# Editing a minibinder against a colicin D domain-containing protein

The target was a colicin D domain-containing protein from Actinomycetes.

Target sequence: MHAADFGVSGPYNKANGQAFIGAVERFMKSPGAIQVRGTFRGQDAIHYVDPDTGLHASFAANGPSVGEYLGGWKSGGDQLTYLLQQGKL

Starting binder: MILFKLSKRRYERLKKLGLSDAVRERFLAQYFLKASGIPVSEIDRFRFKIFIDENGEPWLEVEE

In silico complex, binder last:
């Protein structure tokens, strides 16, 4: 879990877990986040990516887990370019 | 026809990442859709062209 990349710091607890979910939702709605369809470790995914900061949040795009959060962190350099160009994590 | 002013910072960022022209256009189009309250699923309702004005500022031409 990369909660600090989404601006949530401190100990793992219920309040910080709820803050993390809220921070991810705010990121997805932010003006800087664009969508990239692709894969996450081979699973069909939709990635919300801010190319300026390198932050992304990925969700299952289909199947029984559709809509579930798969992961998110701040990428830079070649990983960010690969994500944006290829849609693969 | 709509003319949408692109953020020069975002335009330059995507260009520096080395993305193909088609990928850059599609991502820049998403900023128009977000600003207009239009879902990304509707992106294919529109055609997009990028141009740079005489002051070096990037724009998106949007045609429905």
């Amino acid at each position: 879990m990369h909660a600090a990349d989404f601006g949530v710091s401190g100990p793992y607890n219920k309040a910080n877990g709820q803050a993390f979910i809220g921070a991810v939702e705010r990121f997805m709605k932010s003006p800087g986040a664009i969508q990239v369809r692709g894969t996450f470790r081979g699973q069909d995914a939709i990635h919300y990516v801010d190319p300026d900061t390198g932050l992304h949040a990925s969700f299952a795009a289909n199947g029984p887990s559709v809509g579930e959060y798969l992961g998110g962190w701040k990428s830079g350099g070649d990983q960010l370019t690969y994500l944006l160009q290829q849609g693969k994590l | 026809m709509i003319l949408f002013k692109l953020s020069k910072r975002r335009y330059e960022r995507l260009k520096k990442l080395g993305l193909s022209d088609a990928v850059r256009e599609r991502f820049l189009a998403q900023y128009f859709l977000k600003a207009s309250g239009i879902p990304v699923s509707e992106i294919d309702r529109f055609r997009f062209k990028i141009f740079i004005d005489e002051n070096g500022e990037p724009w998106l031409e949007v045609e429905e």

All target–binder structures here were computer models, so the outcomes drawn from them are predictions, not measurements.

## Round 1: L6→I

With L6→I, in a binder loop, the design ranked worse than the start and was set aside. L6 had made no lasting contact with the target, and the variant could not be placed reliably, so the contacts left the loss unexplained.

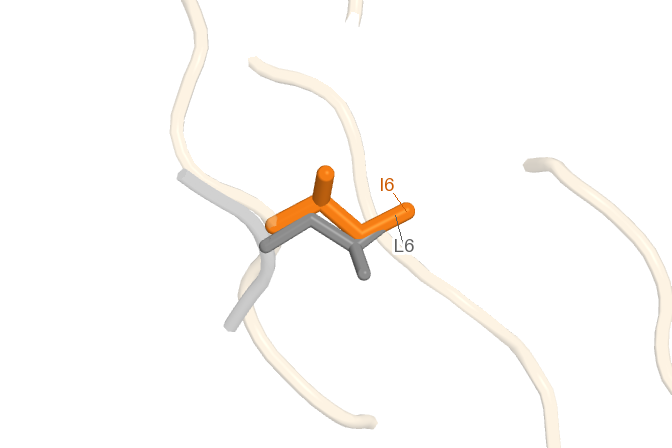
L6→I, with the old side chain gray and the new one orange; target residues, otherwise blue, were too distant to draw. Throughout, dashed lines are the polar contacts of just the one model drawn; the description keeps to bonds found in a majority of the models.

## Round 2: K34→F

K34→F, in the binder's second helix, was predicted to weaken binding greatly and was dropped. The lysine had hydrogen-bonded to the backbone of target M28, S30 and A33 and rested against P31. Phenylalanine's side chain cannot donate such bonds, which may explain why no dependable binding arrangement emerged.

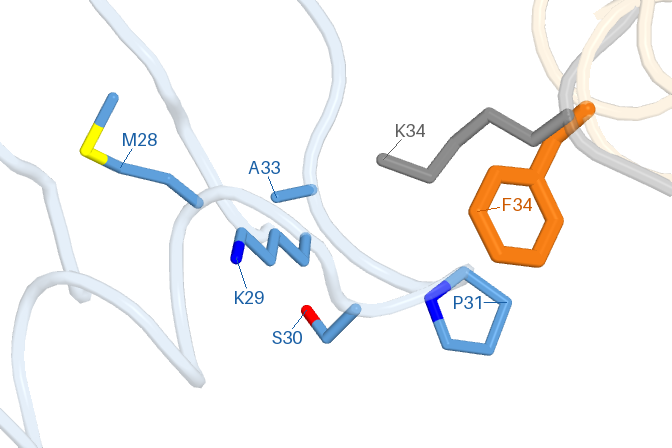
K34→F beside target M28, K29, S30, P31 and A33.

## Round 3: R13→E

After R13→E, in the first helix, computed binding went down sharply, and the arginine was retained. It had lain against target P51 and hydrogen-bonded to its backbone. The variant's placement was uncertain, but glutamate would remove that donor and might repel the nearby target D52.

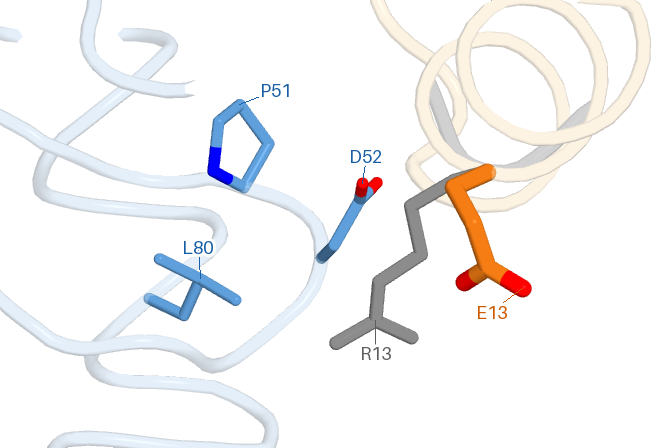
R13→E with target P51, D52 and L80.

## Round 4: K15→V

K15→V, in the first helix, improved the modelled interface, and this design became the current lead. Neither residue touched the target consistently. Elsewhere, binder S20 gained a hydrogen bond to target Q85, while binder K34 lost its bond to the backbone of target M28. The benefit was presumably indirect.

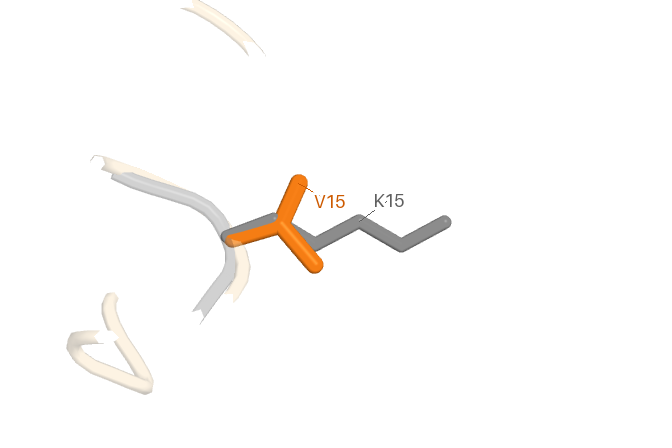
K15→V, with no target residue near enough to draw.

## Round 5: R10→E

The first-helix edit R10→E ranked far worse than the current lead and was discarded. The arginine had only grazed target P31, G32 and D52, yet the variant had no trustworthy position on the target. Repulsion between the new glutamate and D52 was a plausible cause.

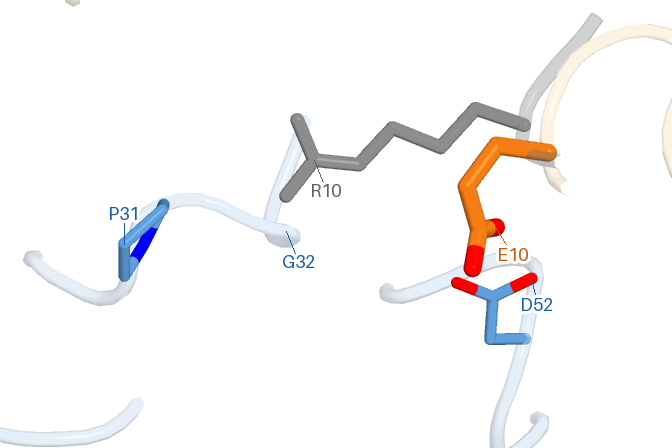
R10→E, overlaid on the earlier design's pose, with target P31, G32 and D52.

## Round 6: Y31→L

With Y31→L, in the second helix, the modelled interface deteriorated severely, so tyrosine stayed. It had fitted against target G32 and I34 and hydrogen-bonded to the G32 backbone. The leucine variant could not be positioned reliably, perhaps because it lacked both the flat ring and the hydroxyl.

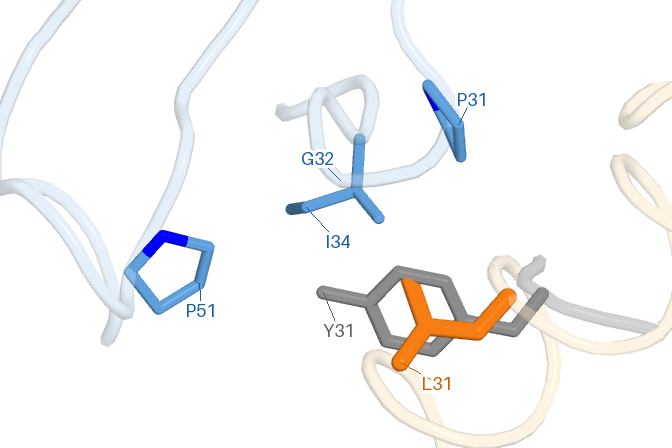
Y31→L near target P31, G32, I34 and P51.

## Round 7: K34→T

K34→T sent computed binding far down and was not kept. In the current lead, this second-helix lysine bonded to the backbone of target S30 and A33 and leaned on P31; threonine merely brushed P31. The binder shifted, and its Y31 lost the hydrogen bond to target G32. Threonine can donate a hydrogen bond, but was probably too short to reach this loop's backbone.

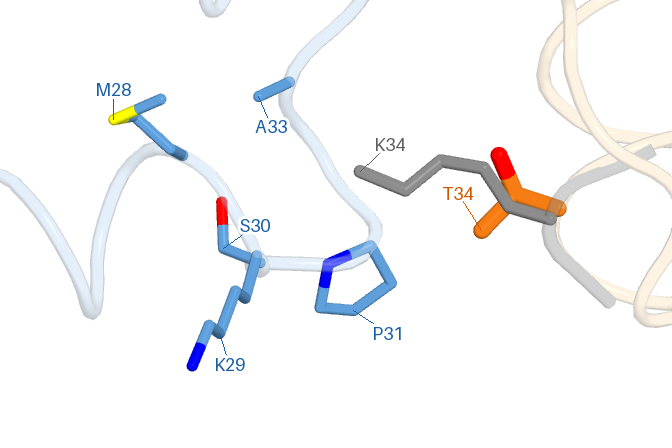
K34→T beside target M28, K29, S30, P31 and A33.

## Round 8: R10→K

R10→K left the ranking about level, and the current lead stood. Where arginine had made only glancing contact, lysine formed a salt bridge with target D52, but binder Y31 lost its bond to the backbone of target G32. The gain and the loss may have cancelled.

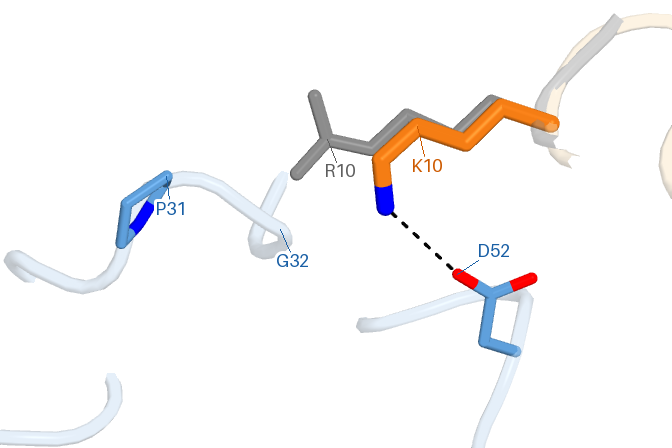
R10→K with target P31, G32 and D52.

## Round 9: R9→D

R9→D, in the first helix, was predicted to weaken binding substantially and was rejected. Arginine's salt bridge with target D52 disappeared, and aspartate found no lasting partner. Binder R10 and R13 formed salt bridges with D52 instead, but R13 lost its hydrogen bond to the backbone of target P51. That rearrangement, or repulsion between the two aspartates, may have outweighed the new bridges.

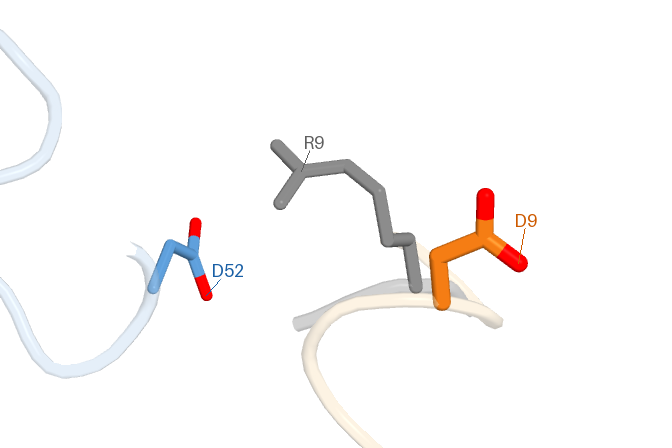
R9→D and target D52.

## Round 10: R9→H

R9→H was predicted to strengthen binding and joined K15→V in the current lead. Histidine replaced the salt bridge to target D52 with a hydrogen bond and close packing against the same residue. Since histidine is usually mostly uncharged, a snug polar fit seemed to matter more here than a full positive charge.

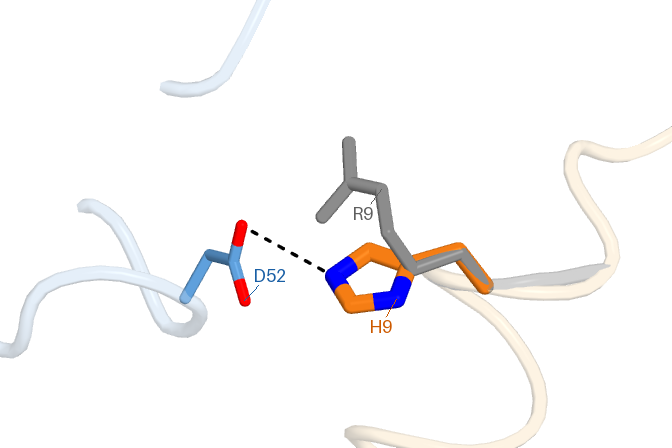
R9→H and target D52.

## Round 11: D21→P

With D21→P, computed binding went up, and the edit was carried forward. Neither residue engaged the target persistently, so contacts did not account for the gain. Position 21 lay at the start of the binder's second helix, where proline's restricted backbone often fits well and may have steadied the local shape.

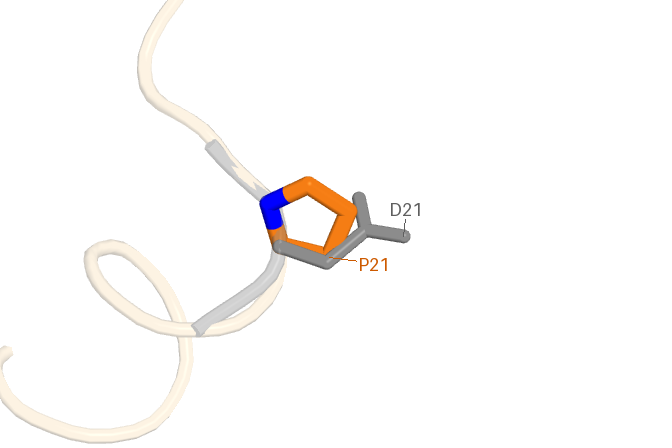
D21→P, with no target residue within drawing range.

## Round 12: L19→M

L19→M, in the loop between the helices, made the modelled interface deteriorate and was dropped. Both side chains nestled against target L84 and Q85. However, although binder G18 gained a backbone hydrogen bond to Q85, binder S20 lost its hydrogen bonds to that residue and binder V23 lost its packing there. The longer methionine may have displaced the loop.

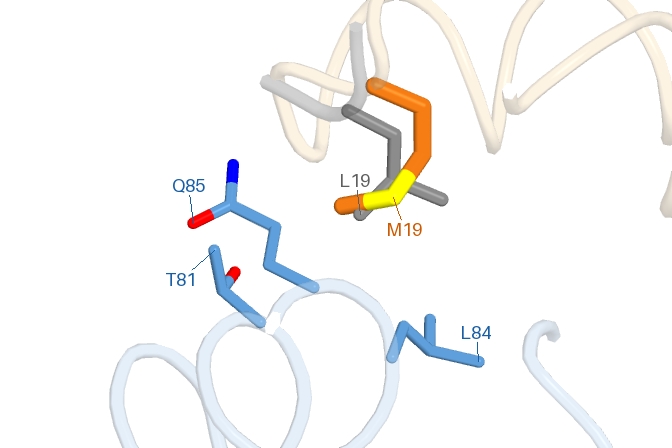
L19→M beside target T81, L84 and Q85.

## Round 13: A29→G

A29→G, in the second helix, left computed binding essentially unchanged and was not adopted. Neither residue had a regular partner on the target. Glycine tends to destabilize helices, but no clear penalty appeared here.

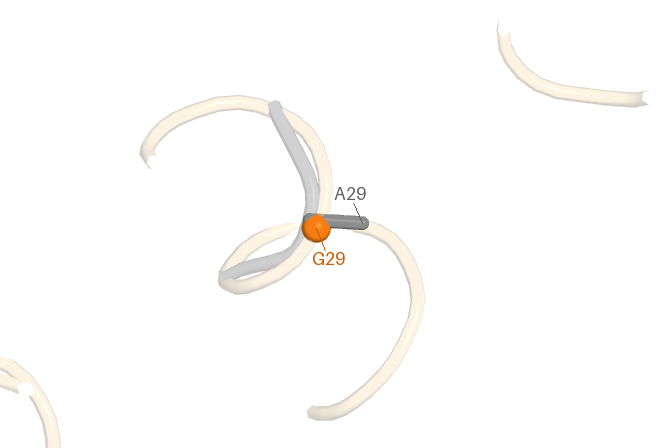
A29→G, with no target residue close enough to show.

## Round 14: L19→V

The loop edit L19→V ranked about even with the current lead, which kept its leucine. Valine maintained the contact with target L84 but gave up the one with Q85. Unlike methionine, it spared the hydrogen bonds of binder S20, suggesting that these mattered more than contact between position 19 and Q85.

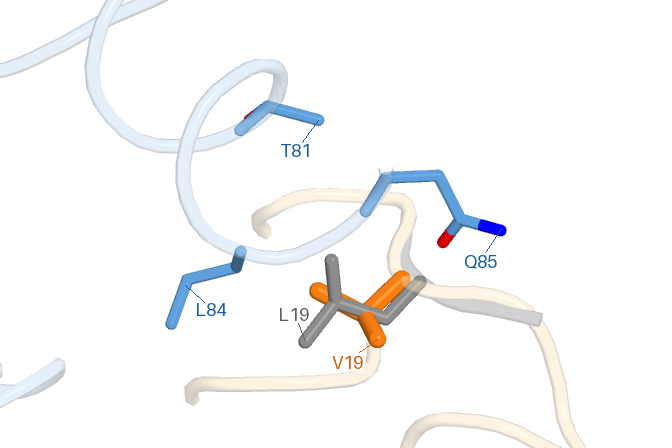
L19→V beside target T81, L84 and Q85.

## Round 15: V23→N

After V23→N, in the second helix, the design ranked far worse and was discarded. Valine had sat against target Q85, whereas asparagine scarcely met it, and binder S20 lost its hydrogen bonds to Q85. Valine's compact, branched shape may have helped hold the glutamine in place for those bonds.

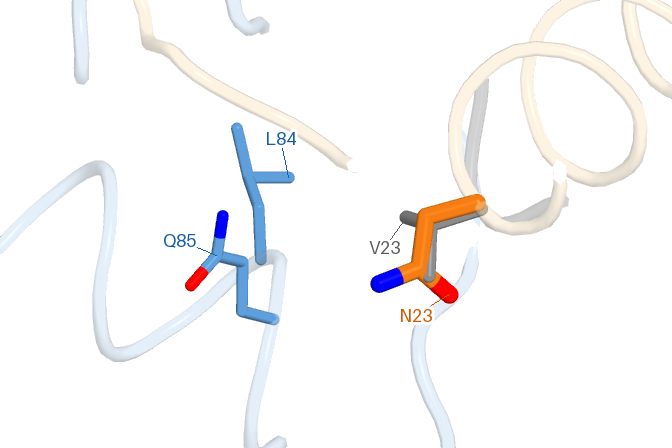
V23→N with target L84 and Q85.

## Round 16: R10→Y

R10→Y drove computed binding steeply down, so arginine remained. In the current lead it only skimmed target P31 and G32, yet the tyrosine variant gave no reliable complex. With lysine tolerated and glutamate also costly, this first-helix position appeared to prefer a flexible, positive side chain.

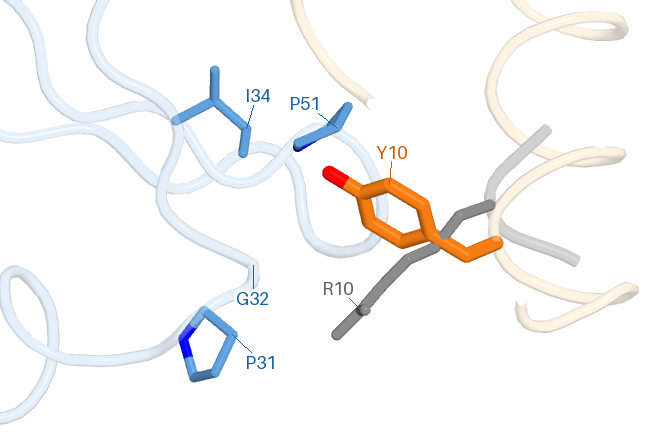
R10→Y near target P31, G32, I34 and P51.

## Round 17: V23→T

With V23→T, predicted binding held steady, and the current lead was retained. Threonine preserved valine's packing against target Q85 and added a hydrogen bond to it, without evident benefit. Threonine shares valine's branched shape while asparagine does not, so shape probably counted for more than polarity.

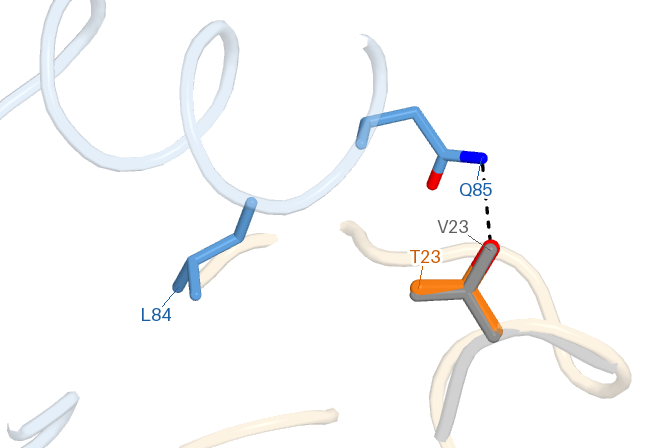
V23→T with target L84 and Q85.

## R9→H + K15→V + D21→P

The best design overall carried R9→H + K15→V + D21→P. It ranked far better than the start, and its interface was predicted with confidence.

Final binder: MILFKLSKHRYERLVKLGLSPAVRERFLAQYFLKASGIPVSEIDRFRFKIFIDENGEPWLEVEE

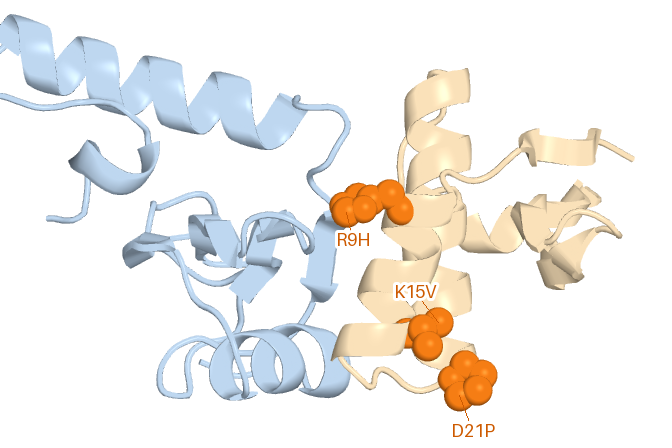
The whole final complex, with the target pale blue, the binder pale orange and the side chains from R9→H + K15→V + D21→P as orange spheres.

## What the target wants from a binder

Around target P51 and D52, the predictions favor histidine at binder position 9, arginine or lysine at 10, and arginine at 13, with binder L14 against P51. They disfavor acidic residues at 9, 10 and 13, and tyrosine at 10.

Along target S30 to V36, they favor side chains that reach the backbone and hydrogen-bond to it, notably binder Y31 and K34. Leucine at 31 and phenylalanine or threonine at 34 were strongly disfavored. Binder F27, Q30 and V40 also covered this stretch, though they were never varied.

At the target helix bearing L80, T81, L84 and Q85, the models placed binder L17, L19, S20 and V23. The predictions favor leucine or valine at 19 and valine or threonine at 23, while methionine and asparagine, respectively, cost S20 its hydrogen bonds to Q85.

Away from direct contact, they favor leucine at binder position 6, valine at 15 and proline at 21, possibly because these support the shape that presents the contacting residues.